Client: The target is PBS lyase from Methanoculleus: MPTIDEIDTMRDARDVDGLIRALADPDEFVRSQAALSLGTLADPRAEEPLARVKSEDPSASVREAAATAHRWVVGRLREIEATR

The starting minibinder is: MSEEELVKAAKILLLQINNGIIYFTPKGDKRAQELTKAILKVVLDDKLTPEELFDKGEDILDEVAEHMKDYPDVQELIKKFQEVAKEFKKVAN

Modelled complex:
Amino acid sequence: MPTIDEIDTMRDARDVDGLIRALADPDEFVRSQAALSLGTLADPRAEEPLARVKSEDPSASVREAAATAHRWVVGRLREIEATR
Amino acid sequence: MSEEELVKAAKILLLQINNGIIYFTPKGDKRAQELTKAILKVVLDDKLTPEELFDKGEDILDEVAEHMKDYPDVQELIKKFQEVAKEFKKVAN
């Protein structure tokens, strides 16, 4: 079970799969930081998992964090598509 | 919201602001790096009372508001933190 520091290490290493797994952690702070870390990486793999957390997480605060992160990923995906 | 719920919401808002600074600022922005370290230190400090959390959070976010003045997404998150802090002060009285 990762701590916030371990989530930050995963983000720095660009471990997108590890961060996606952390979205299921029982600790809402871990889920929030995992969602936000995925948002800052803006990797396309995170779009669907973040949309799910945004709508389904039992914590209102986690849903808000995931919504923020989801907007960052979607915004980056639209930028990439516009340059193709 | 209970005092405990307000503290949790405040910490998650601080995480959102921390990551917003990372997302919006260039890698060479040393001031942004100092601010994100300061935020994370407050979030991770298990020894802070709720009053200390809000006091330290508000102090750091005054500096964030100035540095990130051109980033409305970050300003909105700071406003949300201030609203939670205001509600905490009502409950703590």

Consultant: All structures and binding effects here are computed predictions, not measurements.

Client: What does A9→K + Q16→M do in the binder's first helix?

Consultant: This mutant outperforms the start in silico and becomes the baseline. Q16 lies against target L36 and A65 and hydrogen-bonds to T68. Methionine gives up that bond but touches all of them, plus E64, and binder K80 gains a salt bridge to E64. Position 9 only grazes target S61 either way. A flexible, nonpolar chain plausibly suits the patch around L36 and A65, though neither mutation is tested alone.

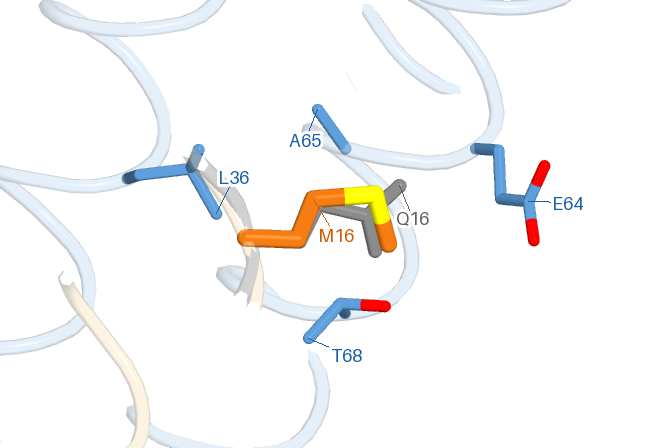
Binder Q16→M beside target L36, E64, A65 and T68, with the old side chain gray, the new one orange and target residues blue. Dashes in these pictures mark polar contacts in a single prediction; some don't hold up in repeat predictions, and the text doesn't count them.

Client: How about L44→K + L53→F + D73→E?

Consultant: The combination is predicted to be helpful, so it carries forward as the new baseline. In helix 2, position 44 trades a nonpolar contact with target I4 for a salt bridge to D5. In helix 4, D73 has no lasting contact, whereas the longer glutamate pairs with target R71 and both touches and hydrogen-bonds to W72. Position 53, in helix 3, stays off the interface. The new charge pairs are a likely explanation, but the credit is shared.

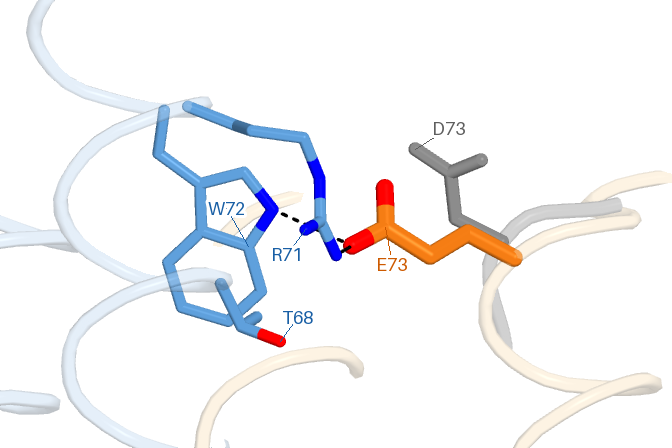
Binder D73→E with target T68, R71 and W72.

Client: And L40→M + E51→Q?

Consultant: These are predicted to be harmless but no improvement, and the baseline stays. Leucine and methionine at binder position 40 both just brush target I4 and D8, while position 51 makes no stable contact. Binder K44 adds contacts with I4 and D8 to no evident benefit.

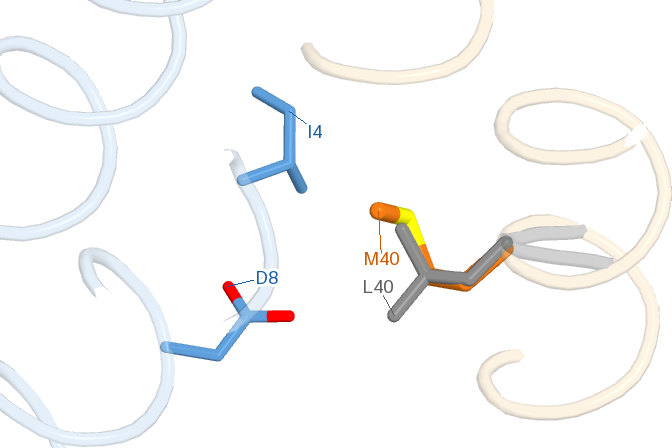
Binder L40→M near target I4 and D8.

Client: What happens with L15→M + E63→K?

Consultant: The mutant underperforms the baseline by a wide margin in silico. L15, in helix 1, rests against target I4 and Q33, and methionine leaves both for F29. Branched leucine may fill that space better than a linear chain. Position 63 has no lasting target contact, although reversing its charge could affect the binder itself.

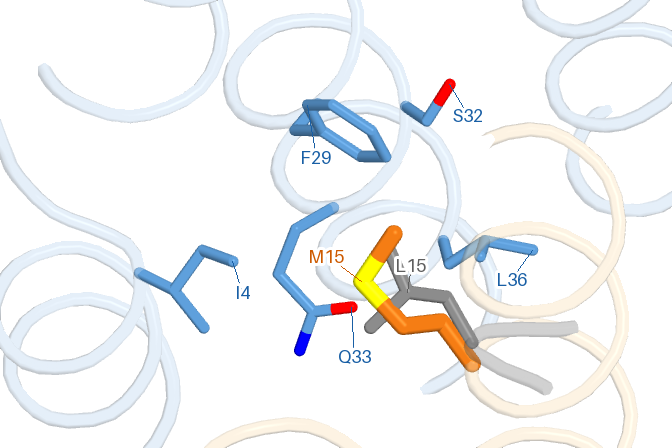
Binder L15→M among target I4, F29, S32, Q33 and L36.

Client: What about I22→L + Y23→G, further along helix 1?

Consultant: That pair is predicted to be very harmful. Y23 spreads over target T40, W72 and R76, while glycine, with no side chain, hardly reaches T40. L22 only skims T40 and R11, where isoleucine sits firmly against T40. Binder N19 also swaps its packing against T40 for a backbone hydrogen bond. Losing the ring's broad surface probably matters, and glycine may also loosen the helix.

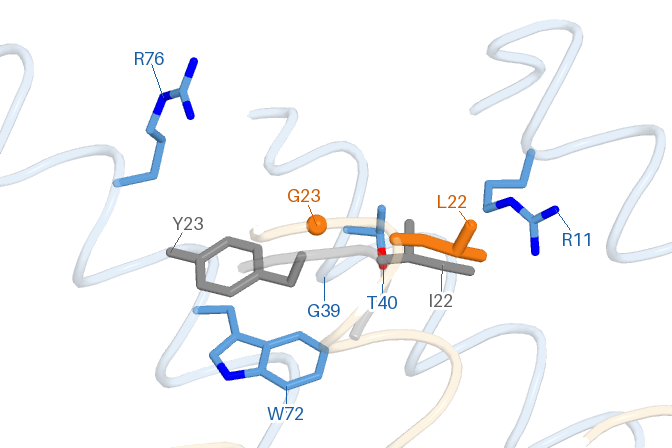
Binder Y23→G and I22→L with target R11, G39, T40, W72 and R76.

Client: How does N18→A + L77→F compare?

Consultant: It comes out about level in silico, leaving the baseline unchanged. Binder position 18 has no steady partner in either form. The larger F77 reaches target T68, and binder K44 picks up I4 and D8, so added contacts do not necessarily make a better design.

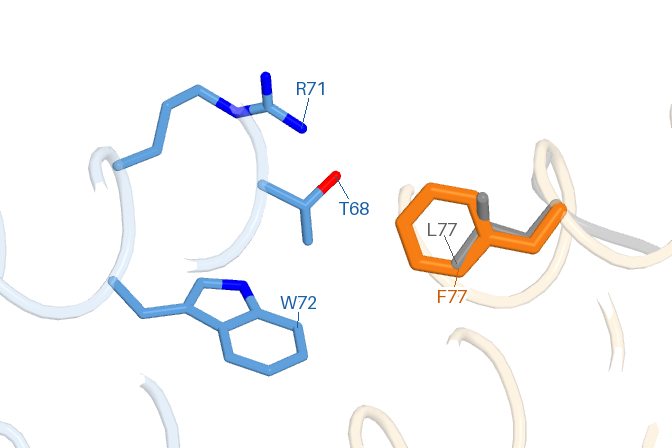
Binder L77→F near target T68, R71 and W72.

Client: What do you make of K8→A + K11→E + N19→V?

Consultant: Together they are predicted to be highly harmful. No reliable binding arrangement emerges, so I can describe only the baseline's contacts. Both lysines lie against target F29, while N19 hydrogen-bonds to Q33 and nestles against L36, T40 and W72. Alanine is much shorter than lysine, glutamate reverses the charge, and valine's side chain cannot hydrogen-bond. Any of these could contribute.

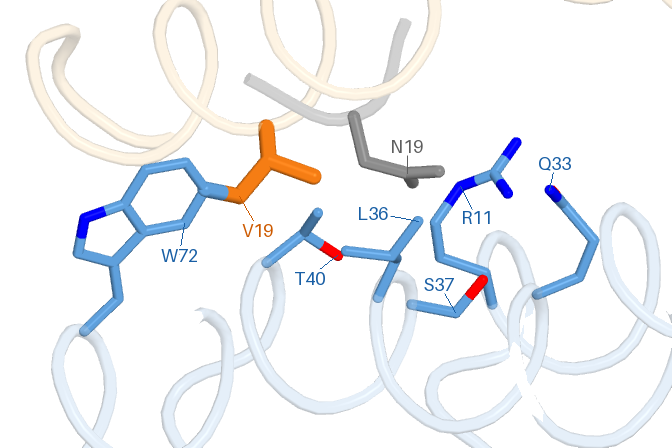
Binder N19→V with target R11, Q33, L36, S37, T40 and W72.

Client: And Y23→Q + K44→E + K80→V?

Consultant: In silico, this mutant badly underperforms the baseline. Q23 keeps only target W72 from tyrosine's footprint, and binder N19 loses its packing against T40. E44 touches target I4 but puts a negative charge beside D5, replacing attraction with likely repulsion. V80 gives up the salt bridge to target E64. With separate regions disturbed at once, I cannot apportion the loss.

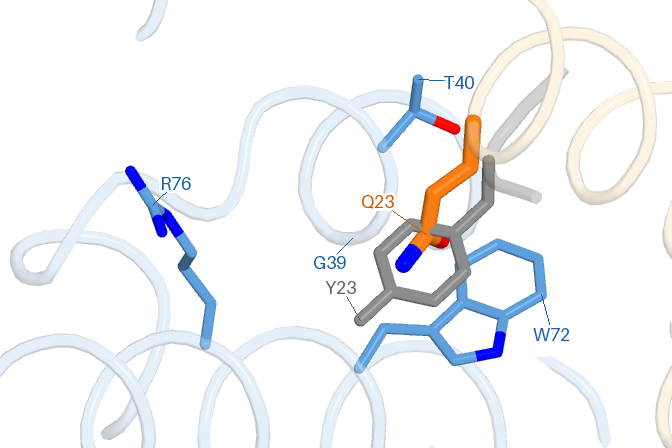
Binder Y23→Q with target G39, T40, W72 and R76.

Client: Where does N19→E + K44→R land?

Consultant: Far below the baseline in silico. The contacts look attractive: E19 forms a salt bridge with target R11, hydrogen-bonds to T40 and keeps L36 and W72, while R44 pairs with both D5 and D8. However, the bond to target Q33 disappears, binder I12 loses E28, and binder E73 loses its hydrogen bond to W72. Perhaps a longer, charged residue at 19 is costly to bury and shifts the fit, but arginine's part is unresolved.

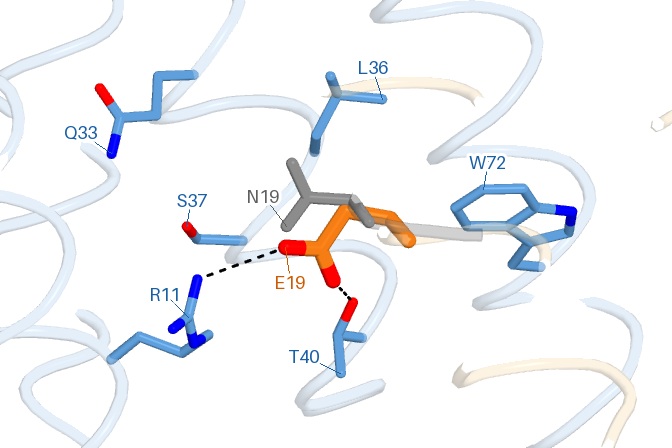
Binder N19→E among target R11, Q33, L36, S37, T40 and W72.

Client: What about M16→Q + K44→R + E73→R?

Consultant: A large harmful effect is predicted. Q16 recovers its hydrogen bond to target T68 but loses E64, and R44 again bridges D5 and D8. R73 sets a positive charge against target R71, sacrificing both the salt bridge and the W72 contacts. The binder's I22 also leaves T40, and its K80 leaves E64. Repulsion at 73 is a plausible cause, though both mutants carrying R44 fare poorly, so arginine there remains suspect.

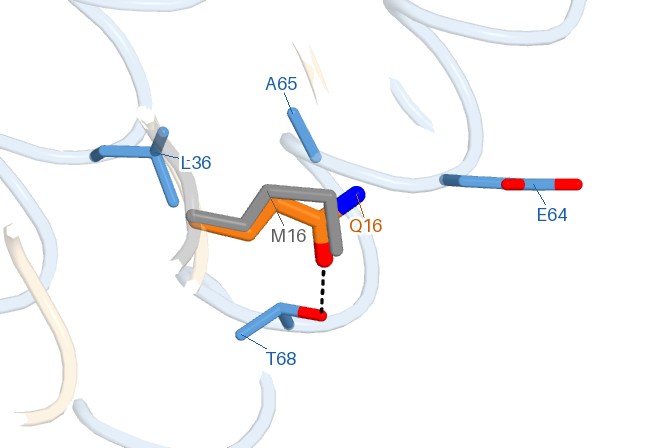
Binder M16→Q beside target L36, E64, A65 and T68.

Client: How does K11→A + L15→M + M16→R fare?

Consultant: It underperforms the baseline severely in silico. A11 still touches target F29, and M15 keeps Q33 but again trades I4 for F29. R16 retains methionine's partners and adds a salt bridge to target E64. Binder K44 gains one to D8, while binder I12 loses S32. The new charge pairs evidently don't compensate, perhaps because arginine brings charge into a partly nonpolar patch, or because leucine is missed at 15.

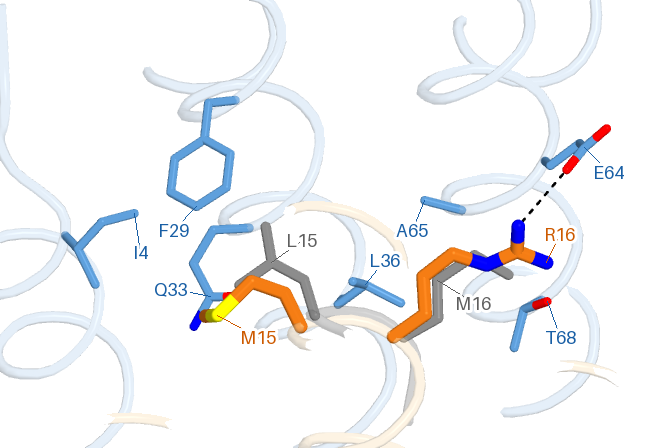
Binder M16→R and L15→M with target I4, F29, Q33, L36, E64, A65 and T68.

Client: And K8→Y + I12→Q + K80→D?

Consultant: This set is predicted to be harmful, though less so than the previous one. Y8 keeps target F29 and adds packing and a hydrogen bond with E28. I12 fits among target E28, F29, S32 and S61, whereas glutamine loses E28 and hydrogen-bonds to S32. D80 cannot pair with target E64. Binder K44 gains packing against D5, but binder M16 slips off A65. The new hydrogen bonds apparently don't repay the lost nonpolar fit and salt bridge.

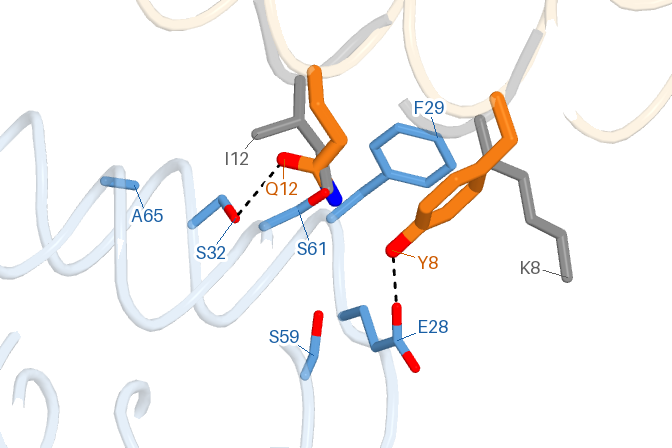
Binder I12→Q and K8→Y with target E28, F29, S32, S59, S61 and A65.

Client: What comes of Y23→K + F53→L + E73→A?

Consultant: The result is a steep drop from the baseline in silico. K23 touches target W72 but not T40 or R76, and binder I22 loses T40 too. A73 is too short and uncharged to keep glutamate's hold on target R71 and W72. Position 53 remains out of contact. Both interface mutations thin the coverage around W72, which may explain the decline.

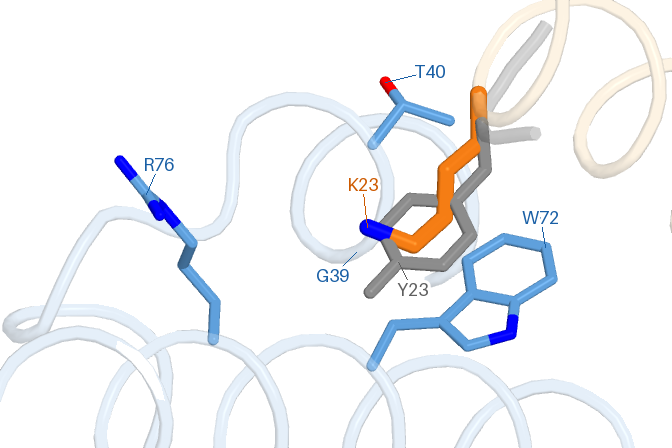
Binder Y23→K with target G39, T40, W72 and R76.

Client: What is the outcome for K11→Q + Y23→A + F24→L?

Consultant: They are predicted to be strongly harmful. Q11 preserves the contact with target F29, but A23 reaches only T40, leaving W72 and R76. L24 loses phenylalanine's faint touch on W72, and binder I12 loses E28. Every replacement of Y23 shrinks its footprint and accompanies a large loss, which suggests the ring matters, although other mutations always come along.

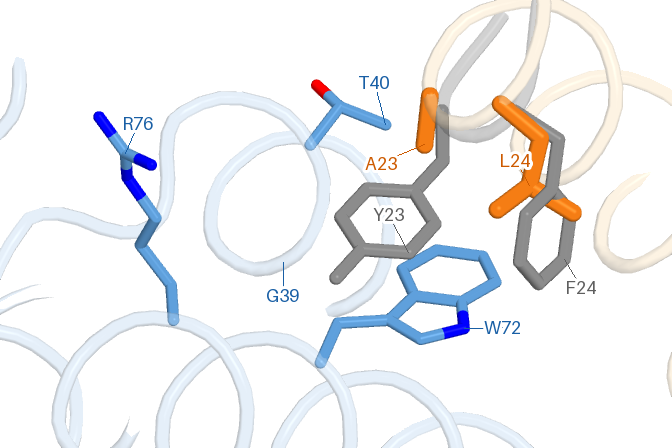
Binder Y23→A and F24→L with target G39, T40, W72 and R76.

Client: How about L15→M + F24→S?

Consultant: This mutant underperforms the baseline in silico, plainly but not drastically. M15 contacts target F29, S32 and Q33, once more without I4. S24 no longer brushes target W72, and neighboring Y23 loses R76, so F24 may help position the tyrosine. Every mutant with M15 does worse and lacks leucine's I4 contact, which points toward leucine without isolating its effect.

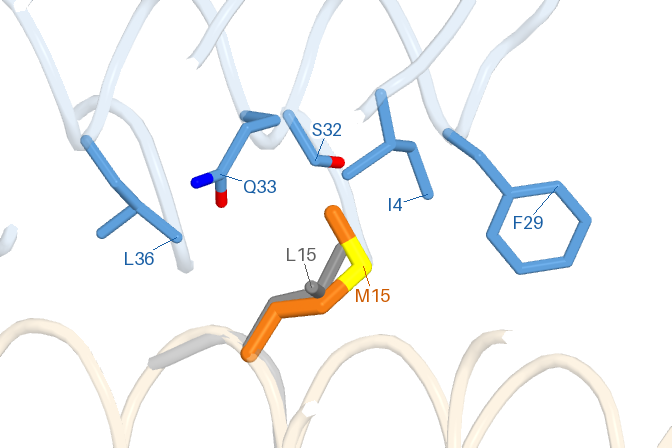
Binder L15→M with target I4, F29, S32, Q33 and L36.

Client: And I12→L + L40→K?

Consultant: The predictions mark this pair as very harmful. Leucine matches isoleucine in size but branches differently, and it keeps only target S61, losing E28, F29 and S32. The binder's L15 also loses Q33, and its M16 loses A65. K40 forms a salt bridge with target D8 but sits near positively charged R11. A poorer fit along helix 1, repulsion at 40, or both could be responsible.

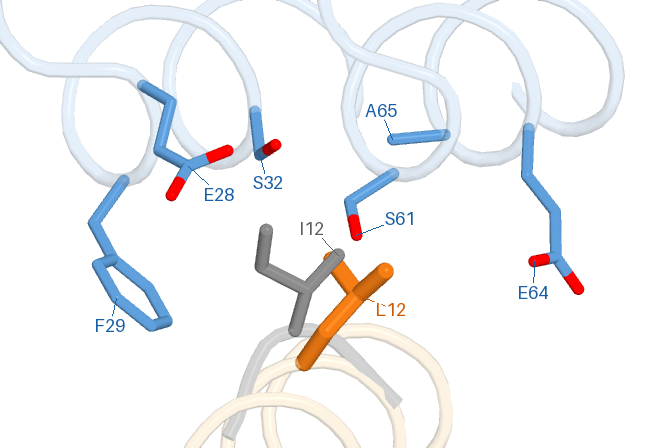
Binder I12→L among target E28, F29, S32, S61, E64 and A65.

Client: Which design is best overall?

Consultant: The baseline carrying A9→K + Q16→M + L44→K + L53→F + D73→E. It far outperforms the start in silico, and its interface is predicted with confidence.

Its sequence is: MSEEELVKKAKILLLMINNGIIYFTPKGDKRAQELTKAILKVVKDDKLTPEEFFDKGEDILDEVAEHMKDYPEVQELIKKFQEVAKEFKKVAN

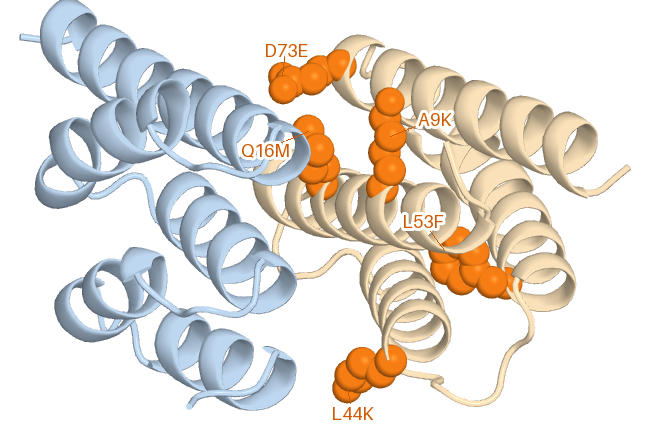
The final complex, with the target pale blue, the binder pale orange and side chains that differ from the start as orange spheres.

Client: So what does this target want from a binder?

Consultant: The predictions favor a closely fitted first helix, with the caveat that mutations always come in groups. That means isoleucine at 12 against target E28, F29, S32 and S61, leucine at 15 against I4 and Q33, and methionine at 16 over L36, E64 and A65. Small, neutral N19 supplies a hydrogen bond to Q33. I22 covers T40, Y23 lays an aromatic ring across T40, W72 and R76, and the long chains of K8 and K11 rest on F29.

Around that helix, they favor complementary charges: binder K44 for target D5, E73 for R71, and K80 for E64. They argue against removing the ring at 23, placing like charges near target D5 or R71, putting charge at 16 or 19, and assuming that similar nonpolar residues are interchangeable at 12 or 15. An extra salt bridge is not expected to help if the surrounding fit suffers.